# Reviewing a nanobody interface with an ArsR-type helix-turn-helix protein

The starting design is a 112-residue nanobody (VHH), modelled against a mostly helical site on an HTH arsR-type domain-containing protein from Pseudomonadota.

Target sequence: MLESDVQPLSAGQVEDVAEVFRLLGEPNRLRIVLACLDGAHEVGEIVERLGLSQSLTSHHLRLLRTARILRAERRGRHVAYALDDDHVRDVVANMVAHLTEAHDHHGHSHPPHDGDLDQSEGAER

Starting nanobody: EVQLVESGGGLVQAGGSLRLSCVASGITLSGKILAWYRQPPGNERDWVATIFSTNTDYADSVKGRFTVSRDNAKNTLYLQMNSLEPEDTATYYCWDVARNIWGQGTLVTVSS

Here is the predicted structure of the unmutated complex.
Amino acid sequence: MLESDVQPLSAGQVEDVAEVFRLLGEPNRLRIVLACLDGAHEVGEIVERLGLSQSLTSHHLRLLRTARILRAERRGRHVAYALDDDHVRDVVANMVAHLTEAHDHHGHSHPPHDGDLDQSEGAER
Amino acid sequence: EVQLVESGGGLVQAGGSLRLSCVASGITLSGKILAWYRQPPGNERDWVATIFSTNTDYADSVKGRFTVSRDNAKNTLYLQMNSLEPEDTATYYCWDVARNIWGQGTLVTVSS
Repeated sequence: MLESDVQPLSAGQVEDVAEVFRLLGEPNRLRIVLACLDGAHEVGEIVERLGLSQSLTSHHLRLLRTARILRAERRGRHVAYALDDDHVRDVVANMVAHLTEAHDHHGHSHPPHDGDLDQSEGAER
Repeated sequence: EVQLVESGGGLVQAGGSLRLSCVASGITLSGKILAWYRQPPGNERDWVATIFSTNTDYADSVKGRFTVSRDNAKNTLYLQMNSLEPEDTATYYCWDVARNIWGQGTLVTVSS
């Protein structure tokens, strides 16, 4: 895969990548991204699944869209959000698989259950 | 200490223009996801614009009239506001999204 010399990222590119990971490190944003692993979802579906307020969810979706972690898709009169591309999907899905494989050796994985999530929010004012 | 300081607000007639500045100290703005929000009198803060790398996004109400930009050499975030309308009257805040750091705001008043 990387059999040739790997060119180093510029300082600016390193900062951009680091900022993307910092955005994903906020639990509510990560939960939204995880909810989109199986496909595109409207804001209302994400709100219902995660138990977040609509305003907070819209706030996070806007940030994730600007960072090109998610993209908006038209569904008739409604807008749905999906992972921006397969690269983003692979990074997130592989990290989940890595951590759940390390904690579950019996050949099944269990995604985080949204019913156990705390009400605290990292993007508070 | 990390600080964001907005400036450039003031009184302007409808149809006019202003450029807001947000100067950062204690942090570099390069590589950060940054946003402008505004708070109209008696209302909650509303999103205006976001910038990350070369990507920008705008609220529908300001699209085509406002432009967000960044000057990394001056460590400054800008909001160019053209064709101002009275409903643009608000205190404008800059925000470092990932670190949840807000400036203290600069007031823009647009008279009809």

Every structure here is a prediction, and every binding outcome is inferred from those structures, not measured. Numbering runs sequentially along each chain and follows no antibody scheme. Residues belong to the nanobody unless marked as the target's.

The nanobody spans two stretches of the target. In CDR1, I33 lies against target E19, L23, L63 and T66, and its backbone hydrogen bonds to that glutamate. CDR2 places F52 across both stretches and D57 in a salt bridge with target R65. CDR3 reaches target E19, R22, H59 and L63, while framework residues Y37 and W47 meet target H59 and R62, respectively.

## CDR3 and CDR1 beside target E19 and R22

The first design combines R99N with N100G, and predicted affinity is about the same as for the starting nanobody. R99 forms a salt bridge with target E19 but also rests against the like-charged target R22, which N99 only grazes. Losing an attraction and a repulsion together may even out. Position 100 has no lasting contact in either form. The starting design remains the reference, the best so far, from which each new design is made.

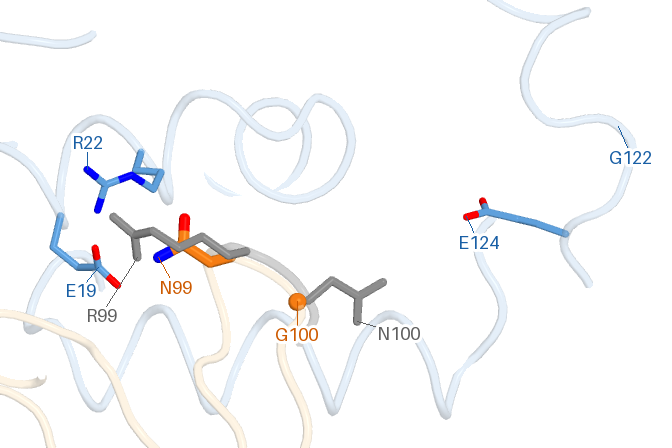
R99N and N100G near target E19 and R22, with old side chains in gray, new ones in orange and target residues in blue. Throughout, dashed lines are the polar contacts of just the one model drawn; the text goes by what most predictions agree on, which may be fewer bonds.

Pairing I33V with A98D is predicted to be tolerated, with no gain to carry forward. The smaller V33 keeps the backbone hydrogen bond but no longer reaches target L63 or T66. D98 gains a salt bridge with target R22 while R99 loses its own with target E19, so the changes plausibly offset one another.

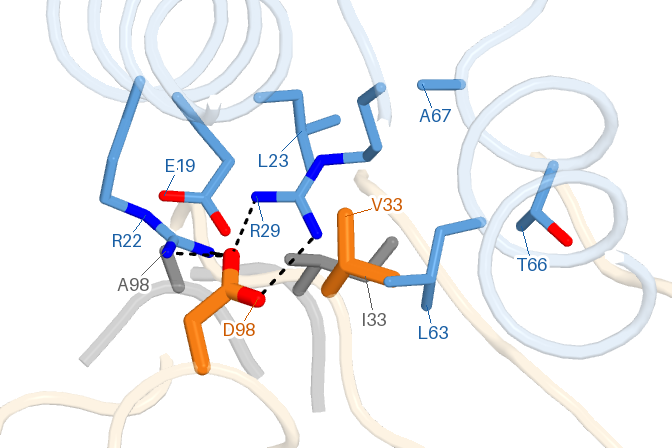
I33V and A98D with target E19, R22, L23, L63 and T66.

## CDR2 along target R62 to T66

With D57T alone, the nanobody is predicted to bind more weakly. Threonine has no charge with which to replace the salt bridge from D57 to target R65. That loss is a likely cause, although the model cannot place this design reliably enough to show its contacts.

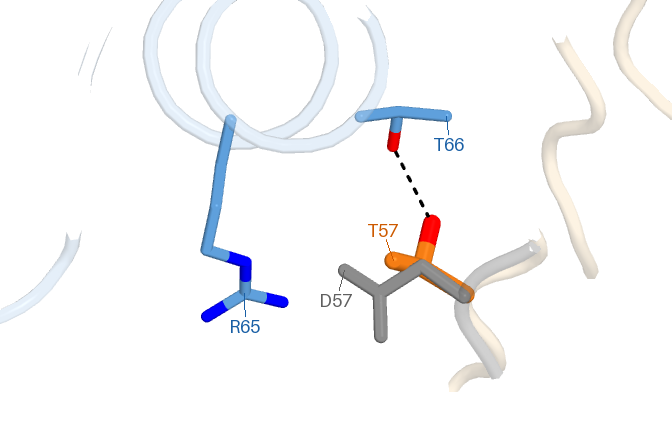
D57T beside target R65 and T66.

T50H gives a much higher predicted affinity and becomes the reference. T50 touches only target T66, whereas the histidine ring lies against target R62, L63 and T66 and hydrogen bonds to the threonine. The gain belongs to this single substitution, probably because a larger ring fills space along the helix while still offering a polar partner.

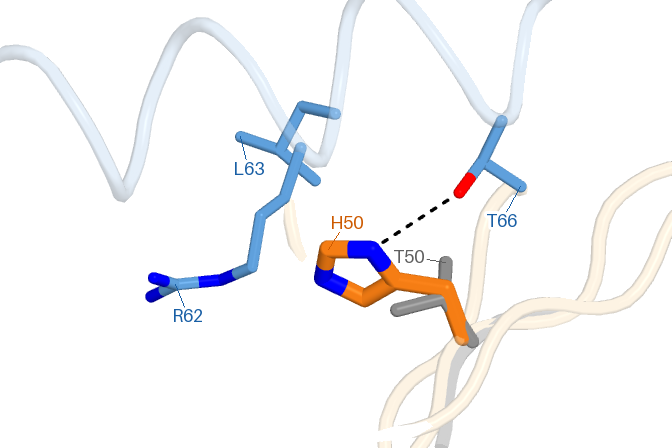
T50H against target R62, L63 and T66.

## The patch around target L23 and L63

Substituting I33A and V97A together leaves predicted affinity essentially level, and the reference stands. A33 retains the backbone hydrogen bond to target E19, but its packing shrinks to target L23. A97 still touches target L63, which W95 now also reaches, and Y37 settles against target H59. These neighbors may compensate for the lost bulk.

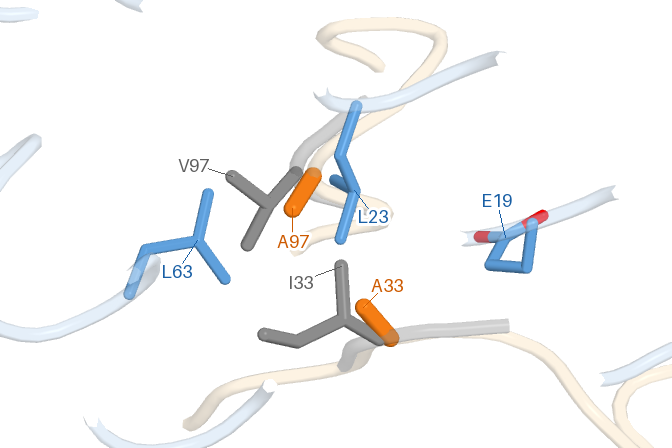
I33A and V97A with target E19, L23 and L63, the old binder laid onto the new pose.

The I33D design is far less likely to bind, by the model. No dependable pose emerges, so the explanation rests on the surroundings of I33. Aspartate would bring a negative charge next to target E19 and against the nonpolar target L23 and L63. Since designs with valine or alanine here are tolerated, charge seems a greater problem than size.

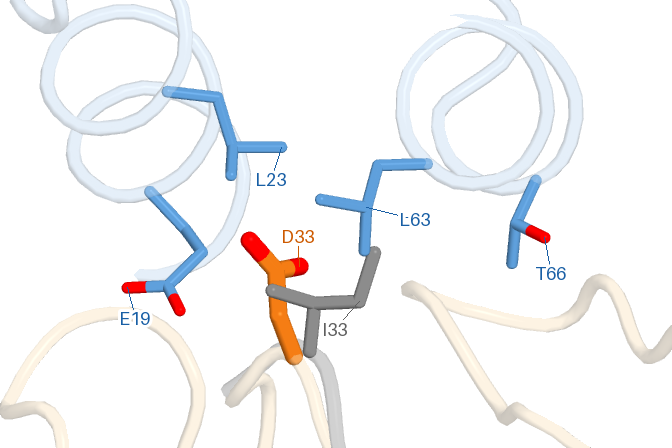
I33D laid onto the earlier design's pose, with target E19, L23, L63 and T66.

## Around target R65 and E19

Combining D57Y with R99L makes predicted affinity much lower. The substitutions remove the charges that pair with target R65 and E19, respectively, and the resulting placement is uncertain. Earlier designs point more toward position 57, since D57T is damaging and the design carrying R99N is tolerated, but this pair cannot separate the effects.

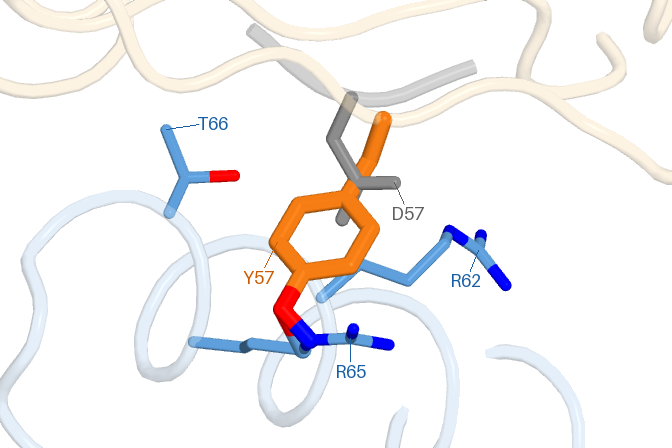
D57Y near target R62, R65 and T66.

I51Y with D57A is predicted to be strongly damaging. A57 gives up the salt bridge to target R65 and merely brushes target T66, while N55 loses its hydrogen bond to that threonine's backbone. Position 51 goes from a marginal contact to no consistent one. Weakened polar anchoring of CDR2 is the likeliest explanation.

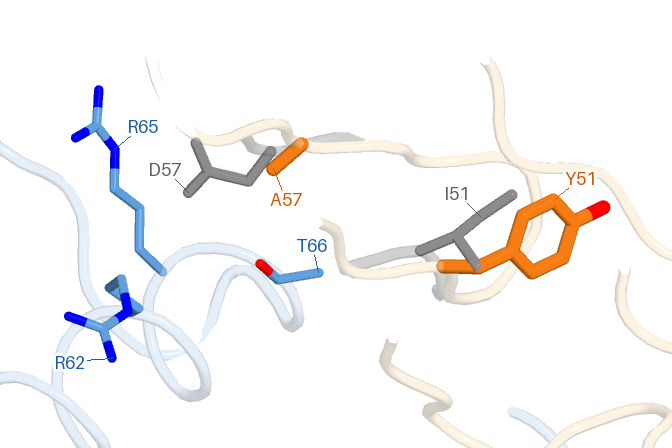
D57A and I51Y with target R62, R65 and T66.

## CDR1 and CDR2 over target L63 to A67

A design carrying I33L and the reversion H50T is predicted to bind more weakly than the reference. L33 keeps the backbone hydrogen bond and contacts target L23, L63 and A67. T50 still hydrogen bonds to target T66 but falls short of target R62 and L63. Given the result for T50H alone, the missing ring probably accounts for the decline.

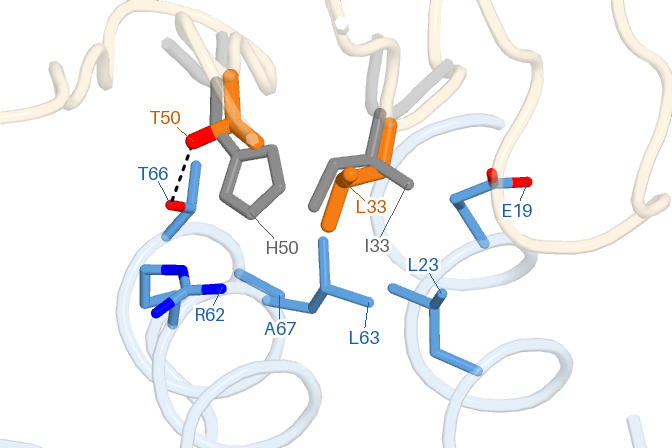
I33L and H50T among target E19, L23, R62, L63, T66 and A67.

I33M together with I51Y is predicted to be advantageous, and both join H50 in the new reference. M33 preserves the backbone hydrogen bond to target E19, though it no longer packs against that residue, and it adds target A67 to its contacts with target L23, L63 and T66. A flexible nonpolar chain may follow this surface better than branched isoleucine. Y51 makes no persistent contact, but an indirect contribution cannot be excluded.

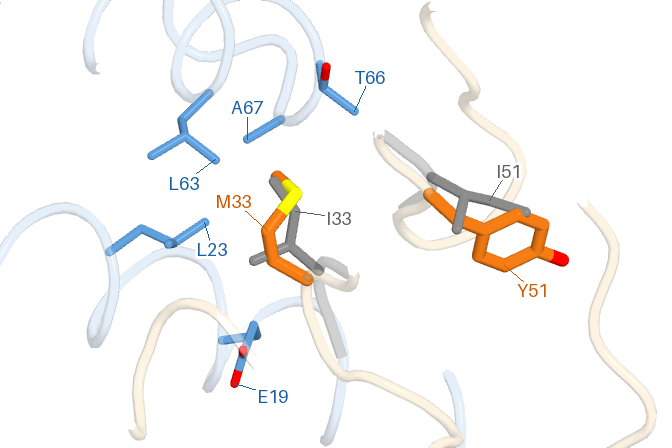
I33M and I51Y with target E19, L23, L63, T66 and A67.

## The surface between target V20 and A67

With F52S, predicted affinity is much lower. The phenyl ring covers target D16, E19, V20 and A67, and serine exchanges all of this for a hydrogen bond to the backbone of target T66. New contacts from W95 to target L63 and from A98 to target L23 do not make up the difference, which suggests that the ring's broad packing matters.

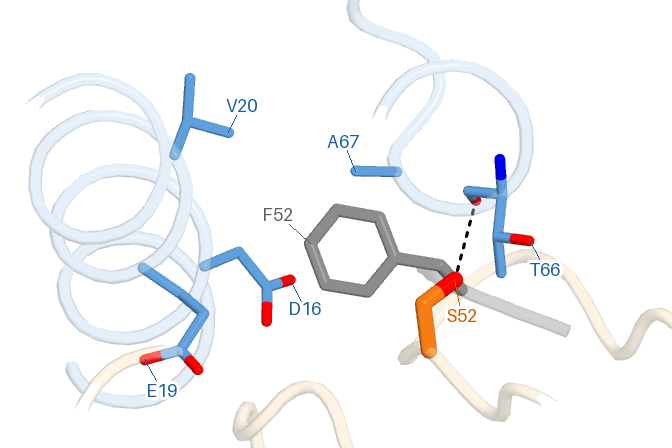
F52S beside target D16, E19, V20, T66 and A67.

G31P and F52M together leave the nanobody far less likely to bind, by the model. G31 only skims target E15, D16 and E19, and the new design has no trustworthy pose to compare. Methionine may substitute poorly for a flat ring, proline may distort CDR1, or both.

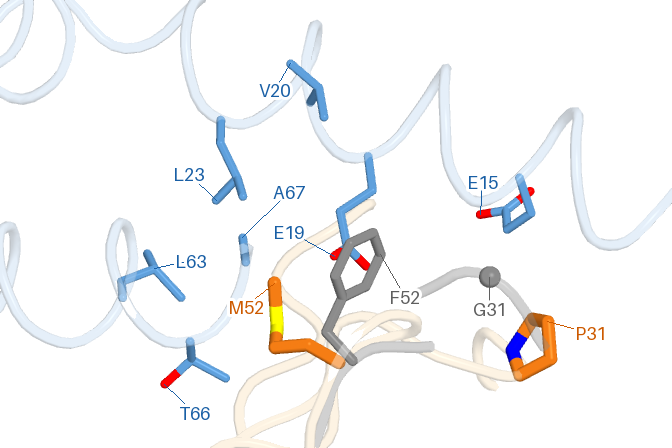
F52M and G31P near target E15, E19, V20 and A67.

The design with F52L and D57Y is predicted to bind much more weakly. Its placement is unresolved, but it removes both the aromatic ring over target V20 and the charge facing target R65. Because every other design that replaces D57 also fares worse, the cost of leucine itself is unknown.

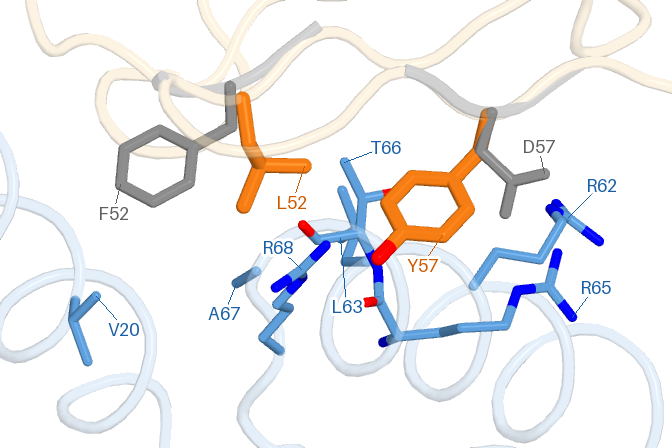
F52L and D57Y laid onto the earlier design's pose, with target V20, R65, T66 and A67.

## The loops facing target T66 and R22

Introducing H50F with R99M lowers predicted affinity. F50 covers target R62, L63 and T66 as histidine does, but cannot make the hydrogen bond. M99 loses the salt bridge to target E19 without finding another stable contact, and K32 now sits near the like-charged target R22. Any of these changes could contribute.

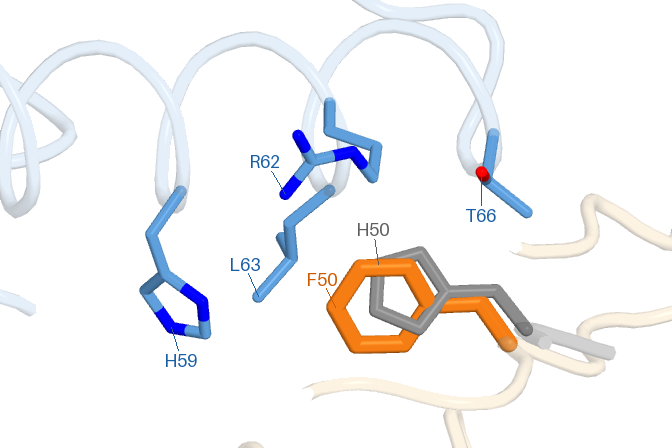
H50F with target H59, R62, L63 and T66.

With S30G and A98L, the nanobody is predicted to bind more tightly, and this design becomes the reference. A98 touches only target R22, while leucine extends across target E19, R22 and L23. Even charged residues offer nonpolar stems for such packing. M33 loses contact with target L23 and Y37 loses its hydrogen bond to target H59. Position 30 stays at the fringe of target E15, so leucine is the more probable source of the gain, though it is not tested alone.

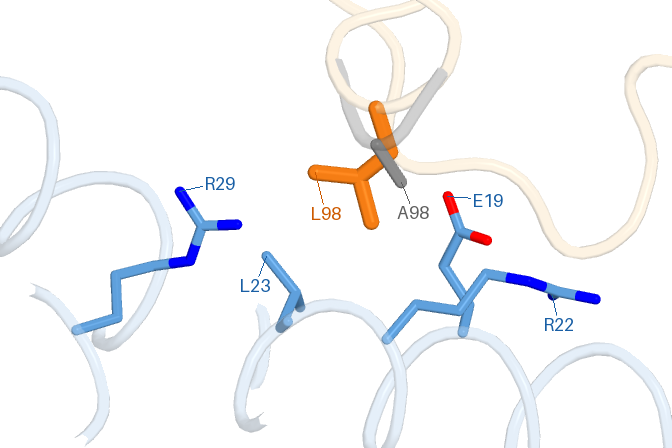
A98L against target E19, R22 and L23.

Reverting with L98A while adding R99N is predicted to be severely damaging. A98 again reaches only target R22, and N99 loses the salt bridge to target E19. M33 and Y37 recover their former contacts without rescuing the design. R99N is tolerated in the first design, so the size of this drop may reflect the lost leucine together with a greater reliance on R99 in this background.

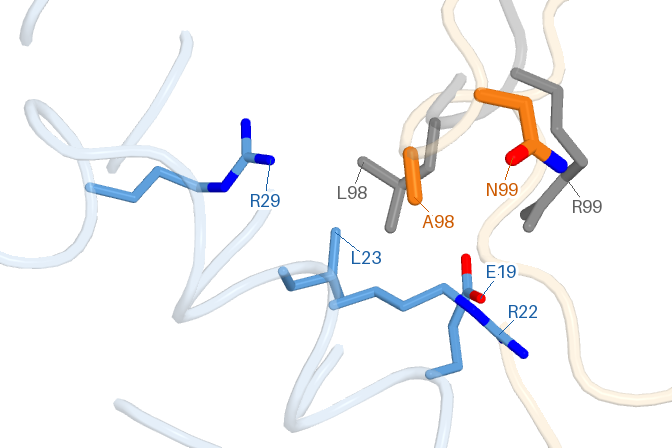
L98A and R99N beside target E19, R22 and L23.

For N55V with L98K, predicted affinity is far lower. V55 still rests against target T66 and R68 but loses asparagine's hydrogen bonds to both. K98 contacts only target R22, bringing a positive side chain to an arginine. The M33 hydrogen bond and R99 salt bridge to target E19 also disappear, so the harm may come from either substitution or both.

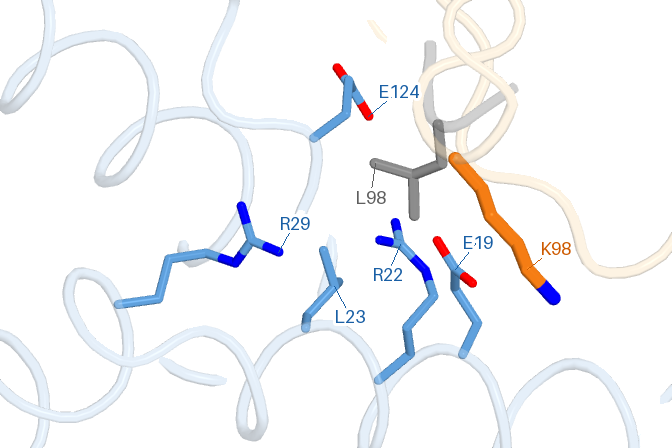
L98K near target E19, R22, L23 and R29.

## The interface as a whole

The best design overall carries S30G, I33M, T50H, I51Y and A98L. Its predicted affinity is much higher than that of the starting nanobody, and its interface is modelled with confidence.

Final nanobody: EVQLVESGGGLVQAGGSLRLSCVASGITLGGKMLAWYRQPPGNERDWVAHYFSTNTDYADSVKGRFTVSRDNAKNTLYLQMNSLEPEDTATYYCWDVLRNIWGQGTLVTVSS

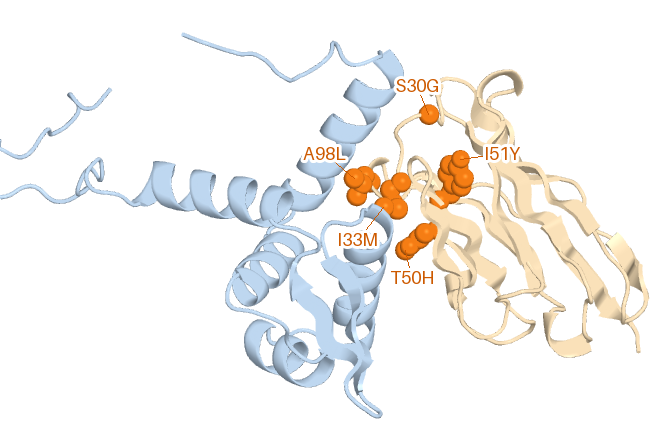
The final complex, with the target in pale blue, the binder in pale orange and side chains that differ from the start as orange spheres.

The predictions favor an interface anchored by CDR2, where single substitutions give the clearest evidence. Position 50 does best with histidine, which combines packing along target R62 and L63 with a hydrogen bond to target T66. Position 52 favors an aromatic ring spanning target V20 and A67, and position 57 an acidic side chain facing target R65. S53 and N55 add hydrogen bonds, though their individual value is untested.

On evidence from paired substitutions, the model also favors nonpolar side chains at positions 33 and 98, with methionine over target L63 to A67 and leucine across target E19 to L23. R99 is worth retaining beside that leucine for its salt bridge to target E19. The changes to avoid are a negative charge at position 33, loss of the ring at 50 or 52, removal of the acid at 57 and, less certainly, lysine at 98 or a nonpolar residue at 55.